The target was bacterial elongation factor Ts.

Target sequence: MQLAEMIVTDNNGHVYNHPGNNVLAIVFFEGSDSDVAKEIALQVAAMNPTYLDFDAVPADTISELEVKFREELKESGKPENMIEQILKGKLSKALAEDVLFEQEYIRDGSKKIKNIIPEGFTVSSYTRLSVK

Starting nanobody, numbered sequentially along the chain: QVQLQESGGGLVQAGGSLRLSCAASGTTSNIELSGWYRQAPGKEREFVATIVRNGSLVYADSVKGRFTISRDNAKNTVYLQMNSLKPEDTAVYYCAVVVRDGPQYDYWGQGTQVTVSS

Predicted starting complex, target first:
Amino acid sequence: MQLAEMIVTDNNGHVYNHPGNNVLAIVFFEGSDSDVAKEIALQVAAMNPTYLDFDAVPADTISELEVKFREELKESGKPENMIEQILKGKLSKALAEDVLFEQEYIRDGSKKIKNIIPEGFTVSSYTRLSVK
Amino acid sequence: QVQLQESGGGLVQAGGSLRLSCAASGTTSNIELSGWYRQAPGKEREFVATIVRNGSLVYADSVKGRFTISRDNAKNTVYLQMNSLKPEDTAVYYCAVVVRDGPQYDYWGQGTQVTVSS
């Protein structure tokens, strides 16, 4: 099996081409750590996150999940203040799979992607193209 | 919205060359990548070559050294120069672009047939 070619560009981009040539991912970044950019591109290719971080999640998306989880919790009989804490945890968990920085790092599941980002390194955007 | 029109496909003898073109029209200012994919009969569509917004070039191993992707920004057109063609390069070739304008949008052409005879 030949590994996908990885290209480090001069100015703010790292490209990952997944083996089998079915998925391409690009991470745009600031900073000098090309190894981190490579790992983030690989994560994007593998896990297909919708959002960069929690700040990128639309308010409407959050509200829809909140309504859903509140309805599920009504049958619990718990006090309102306890429902608020459970709701916060359920929202965070539900969104984490879709949020790049909150995803478990595929090479070391004890870490999240945000935990492998060194000081001075910023992800400005990313793109994924899959043939399906 | 982006519309893509491929051209340049056809029948060619093994060892020959073809040049594919992909003209993009519409809202093209936020294109993150432009590239070529292909699908041979009975196989899944596979990546061939891409050119990234920053000028980086990516090729599948099977075409590296034989195919060259390039871009003419004035014409909003991406080219695939295919040299030293082999029968296994026979496929429908699709142009694709990815635009990021908040959410990501993927646009595909309808494909152009390349047939390489021995």

All structures, and the effects of all mutations, were inferred from computational predictions rather than measured.

## Round 1: D101L

D101 in CDR3 became leucine. The starting nanobody had no reliable pose, so the aspartate had no assignable contacts. The mutation was predicted to be neutral and was not kept. L101 made no consistent contact with the target.

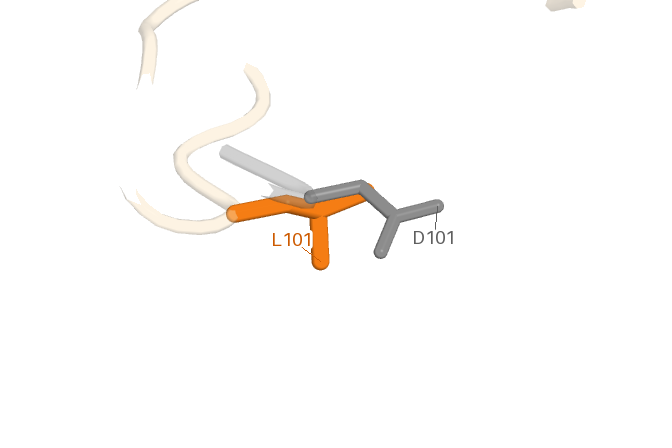
D101L, with the old binder superposed on the new pose, the old side chain gray and the new one orange; target residues, blue when shown, are too distant here. Here and below, any dashes link polar atoms that lie close in one sampled model; the text counts only contacts that most of the models share.

## Round 2: D106F

Another CDR3 aspartate without defined partners, D106, was changed to phenylalanine. Predicted affinity decreased, and the starting sequence remained the working design. The nanobody still had no settled position, so contacts could not explain the decline.

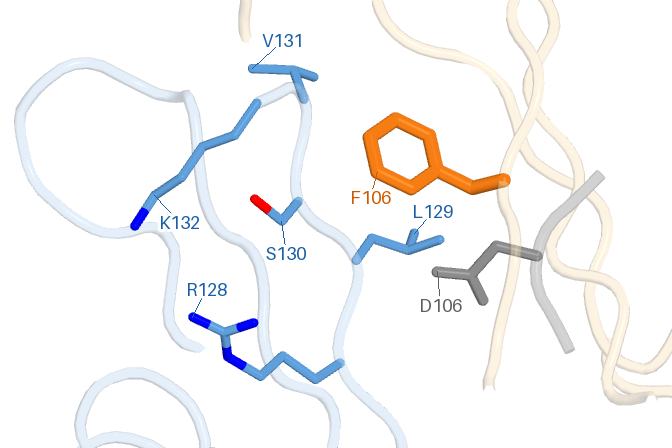
D106F beside target residues R128 through K132.

## Round 3: E32Y

Tyrosine replaced E32 in CDR1, whose contacts were likewise unknown. Computed binding went down, and the glutamate stayed. The pose remained too uncertain to suggest a reason.

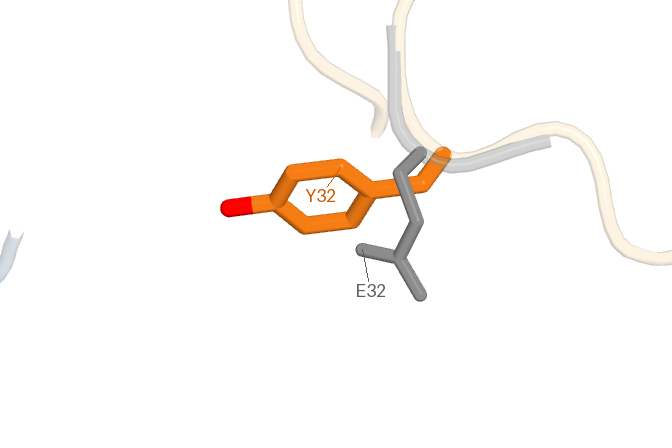
E32Y, with the old binder superposed on the new pose and no target residue near enough to draw.

## Round 4: S56F

S56, a small polar CDR2 residue with no established partner, became phenylalanine. Predicted affinity increased greatly, and this variant became the working design.

The nanobody now adopted a defined pose, with F56 against target V8, G13, V15, I26 and F28. These residues form a hydrophobic patch, largely on strands, where the glycine leaves room for a ring. Covering this surface probably supplied an anchor that serine could not.

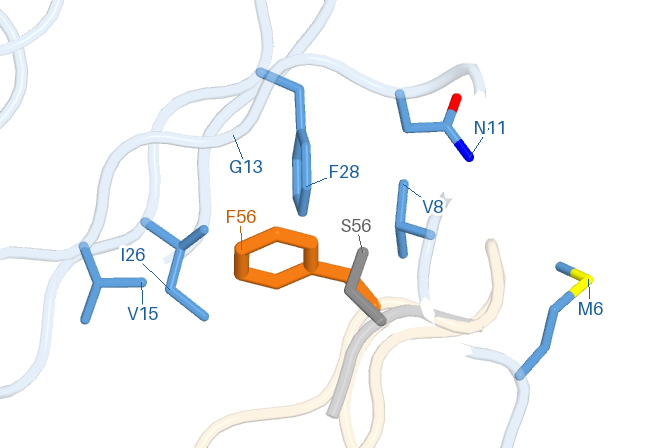
S56F among target V8, G13, V15, I26 and F28, with the old binder superposed on the new pose.

## Round 5: I51Y and F56Y

Two CDR2 residues became tyrosine: I51, which had no stable target contact, and F56, which covered the hydrophobic patch. The modelled interface deteriorated sharply, and both mutations were discarded.

The defined pose was lost. A hydroxyl at position 56 may have been costly to bury, or a ring at 51 may have disturbed the loop's support, but the two effects could not be separated.

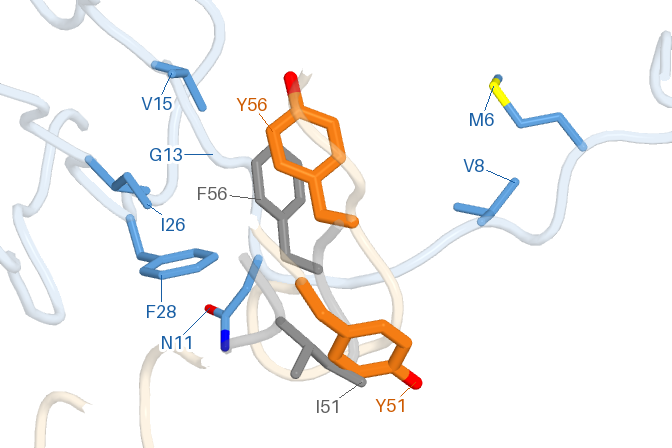
I51Y and F56Y, shown with target V8, G13, V15, I26 and F28.

## Round 6: G55I

G55, next to the anchor but without a steady partner itself, was replaced by isoleucine. The mutation was expected to reduce affinity and was dropped.

I55 found no partner either. Binder R53 gained a hydrogen bond to target S125, but binder F47 and N54 lost their packing against target L24 and F28, respectively. A branched side chain may have restricted a loop shape that glycine allowed.

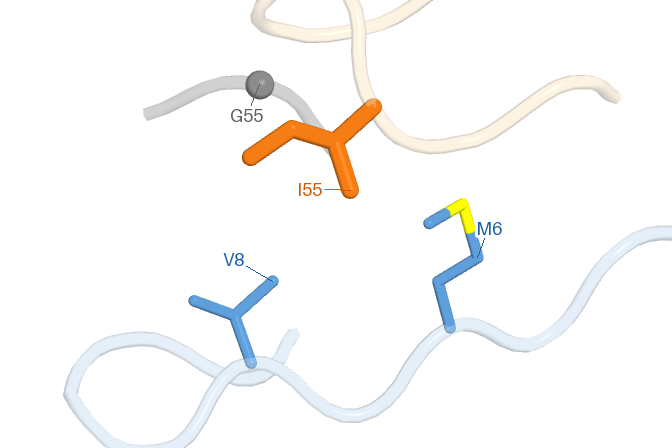
G55I near target M6 and V8.

## Round 7: N54V

In CDR2, N54 rested against target F28. Changing it to valine was predicted to be deleterious, so asparagine was retained. V54 made no lasting target contact, suggesting that shape or backbone preference mattered more here than added hydrophobicity.

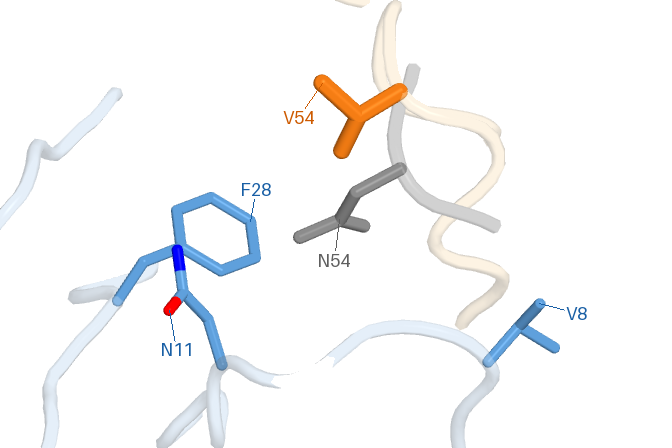
N54V with target V8, N11 and F28.

## Round 8: G55L and Y59T

Leucine replaced G55 and threonine replaced Y59, two CDR2 residues without persistent target contacts. Computed binding fell steeply, and the pair was rejected.

The nanobody could no longer be placed reliably. This fitted a need for glycine at 55, although removing the Y59 ring could also have been responsible.

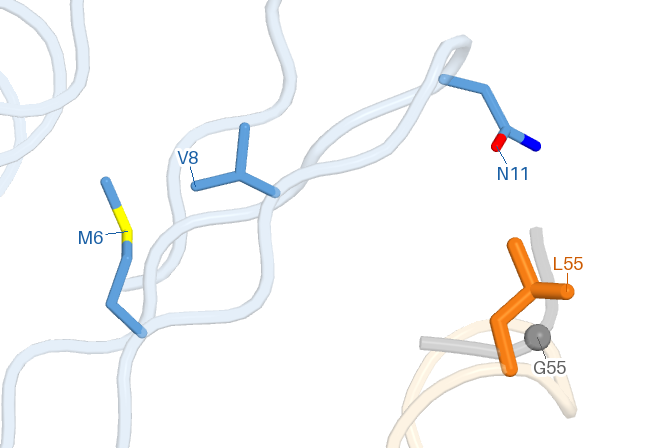
G55L near target M6, V8 and N11.

## Round 9: G55A and P103T

G55 became alanine, while P103, a CDR3 residue lying against target T50 and Y51, became threonine. Predicted affinity decreased, leaving the working design unchanged.

A55 made no steady contact, T103 only grazed target T50, and binder N54 again lost target F28. Glycine and proline both strongly influence backbone shape, so either replacement might have unsettled its loop.

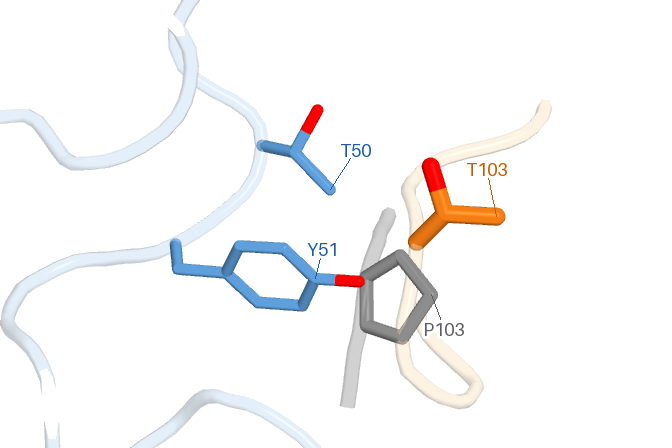
P103T beside target T50 and Y51.

## Round 10: R100H

R100 in CDR3, which hydrogen-bonded to the backbone of target Y126, was changed to histidine. The modelled interface improved, and R100H joined S56F in the working design.

H100 both hydrogen-bonded to and packed against target T127, while binder T50 gained contact with target L24. The compact polar ring may have fitted this strand better than the long, flexible arginine.

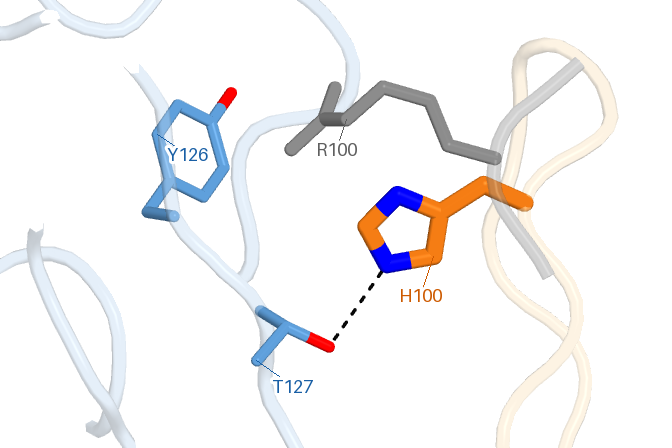
R100H with target Y126 and T127.

## Round 11: F56Y and P103V

Tyrosine replaced F56, then seated on target G13, V15, I26 and F28, and valine replaced P103, which touched target T50. The pair was predicted to be strongly deleterious and was not adopted.

Y56 kept that packing and added a hydrogen bond to the backbone of target G13. However, V103 had no stable partner, and binder L33 and H100 lost their contacts with target T127. Removing proline may have loosened CDR3, or the hydroxyl may have altered how the nanobody sat. An added hydrogen bond thus did not guarantee a better prediction.

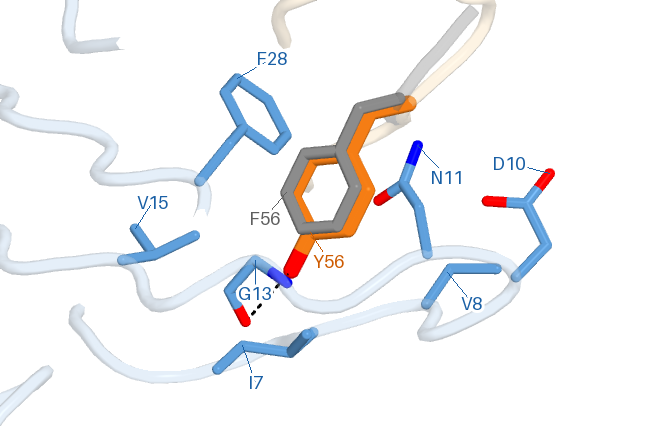
F56Y among target V8, G13, V15 and F28.

## Round 12: Q104R and D106N

In CDR3, Q104 became arginine and D106 became asparagine. The glutamine had hydrogen-bonded to the backbone of target R128, and the aspartate had lain against target L129. Computed binding went up, and both mutations were carried forward.

R104 packed against target Y126 and hydrogen-bonded to its backbone. N106 kept the L129 contact and added a hydrogen bond to the backbone of target S130. Binder E32 gained packing and a hydrogen bond at target T127, where binder L33 lost its packing and H100 its hydrogen bond. Binder T50 also lost target L24.

Arginine's reach and asparagine's ability to donate hydrogen bonds plausibly suited this strand's accessible backbone, though neither mutation was tested alone.

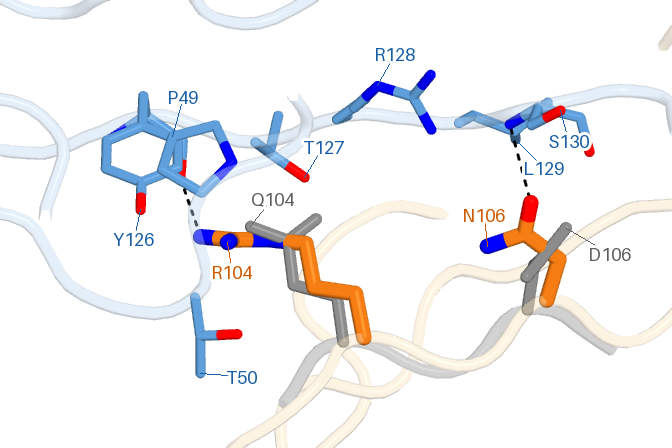
Q104R and D106N along target Y126 through S130.

## Round 13: T28I

Binder T28 in CDR1, which had no regular target contact, was changed to isoleucine. Predicted affinity was essentially unchanged, and threonine stayed. I28 also lay away from the target, apparently with nothing there to cover.

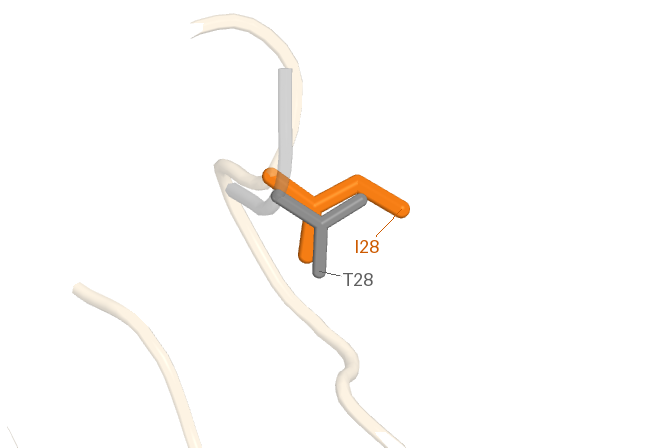
T28I, with no target residue close enough to draw.

## Round 14: T28I and R53N

T28I was next combined with R53N in CDR2. Neither original residue steadily touched the target. The combination was predicted to be neutral and was set aside. Neither replacement engaged the target, and a new contact between binder A96 and target L129 brought no evident benefit.

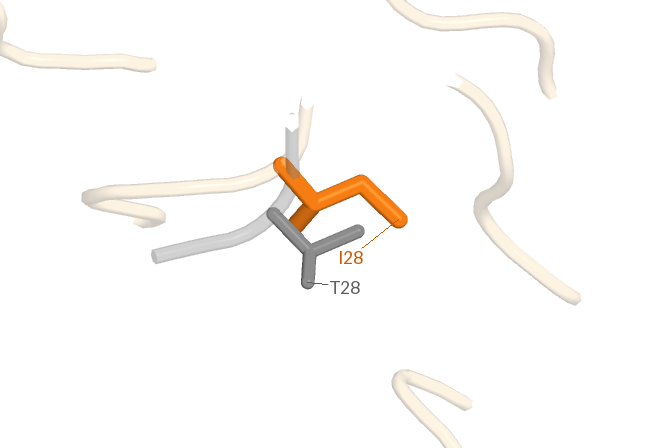
T28I in the double mutant, with no target residue within drawing range.

## Round 15: P103V and R104S

Valine replaced P103, now only brushing target T50, and serine replaced R104, which held target Y126. The modelled interface deteriorated severely, and neither mutation was kept.

The pose shifted. V103 and S104 made only glancing contacts with target T50 and R128, respectively, and binder E32 lost its hold on target T127. Serine was probably too short to stand in for arginine, while losing proline may also have reshaped the loop.

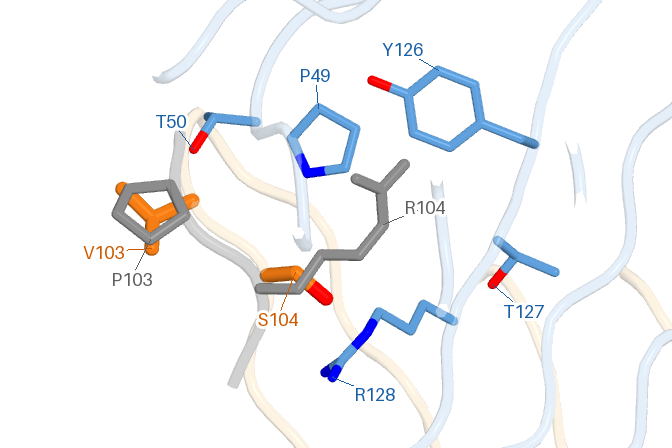
P103V and R104S with target P49, T50 and Y126 through R128.

## Round 16: R53N

R53, still without a stable partner, was changed to asparagine alone. Computed binding held about level, and the working design stood. N53 made no steady contact, while binder A96 again met target L129. The arginine therefore appeared to contribute little.

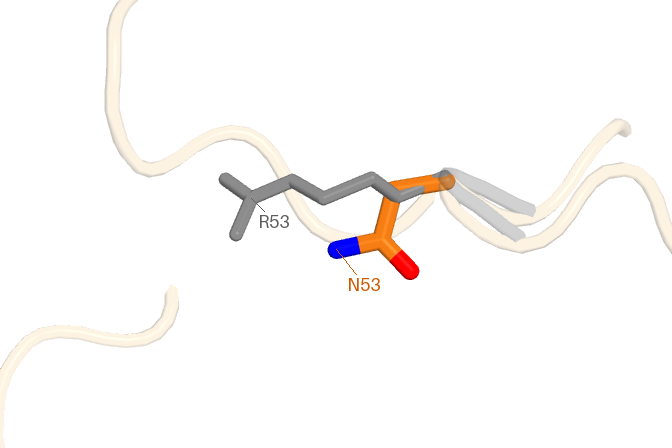
R53N, with no target residue near enough to show.

## The final design and what the target favored

The best design carried S56F, R100H, Q104R and D106N. Its interface was confidently modelled, and its predicted binding was far better than at the start.

Final sequence: QVQLQESGGGLVQAGGSLRLSCAASGTTSNIELSGWYRQAPGKEREFVATIVRNGFLVYADSVKGRFTISRDNAKNTVYLQMNSLKPEDTAVYYCAVVVHDGPRYNYWGQGTQVTVSS

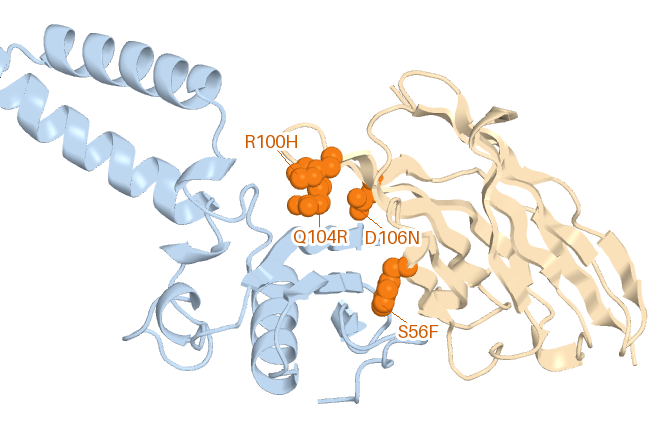
The final complex, with the target pale blue, the binder pale orange and the side chains that differ from the start as orange spheres.

Above all, the predictions favored phenylalanine at binder position 56, covering target G13, V15, I26 and F28. Binder V52 and N54 added contacts to target F28, and binder V58 to target V15.

Along target Y126 to S130, they favored hydrogen-bonding side chains: binder E32 for T127, R104 for the Y126 backbone and N106 for the S130 backbone. Histidine at 100 was beneficial when introduced, although its hydrogen bond did not persist. Further packing came from binder V98 and framework Y37, R45 and W108 around target L129 and V131. Framework F47 lay against target L24 and made a backbone hydrogen bond to target N21.

The predictions disfavored valine at binder position 54 and every variant that replaced G55 or P103, put tyrosine at 56 or shortened R104 to serine. Of these, only N54V and G55I were tested alone. The mutations at binder positions 28 and 53, away from the interface, offered no predicted gain.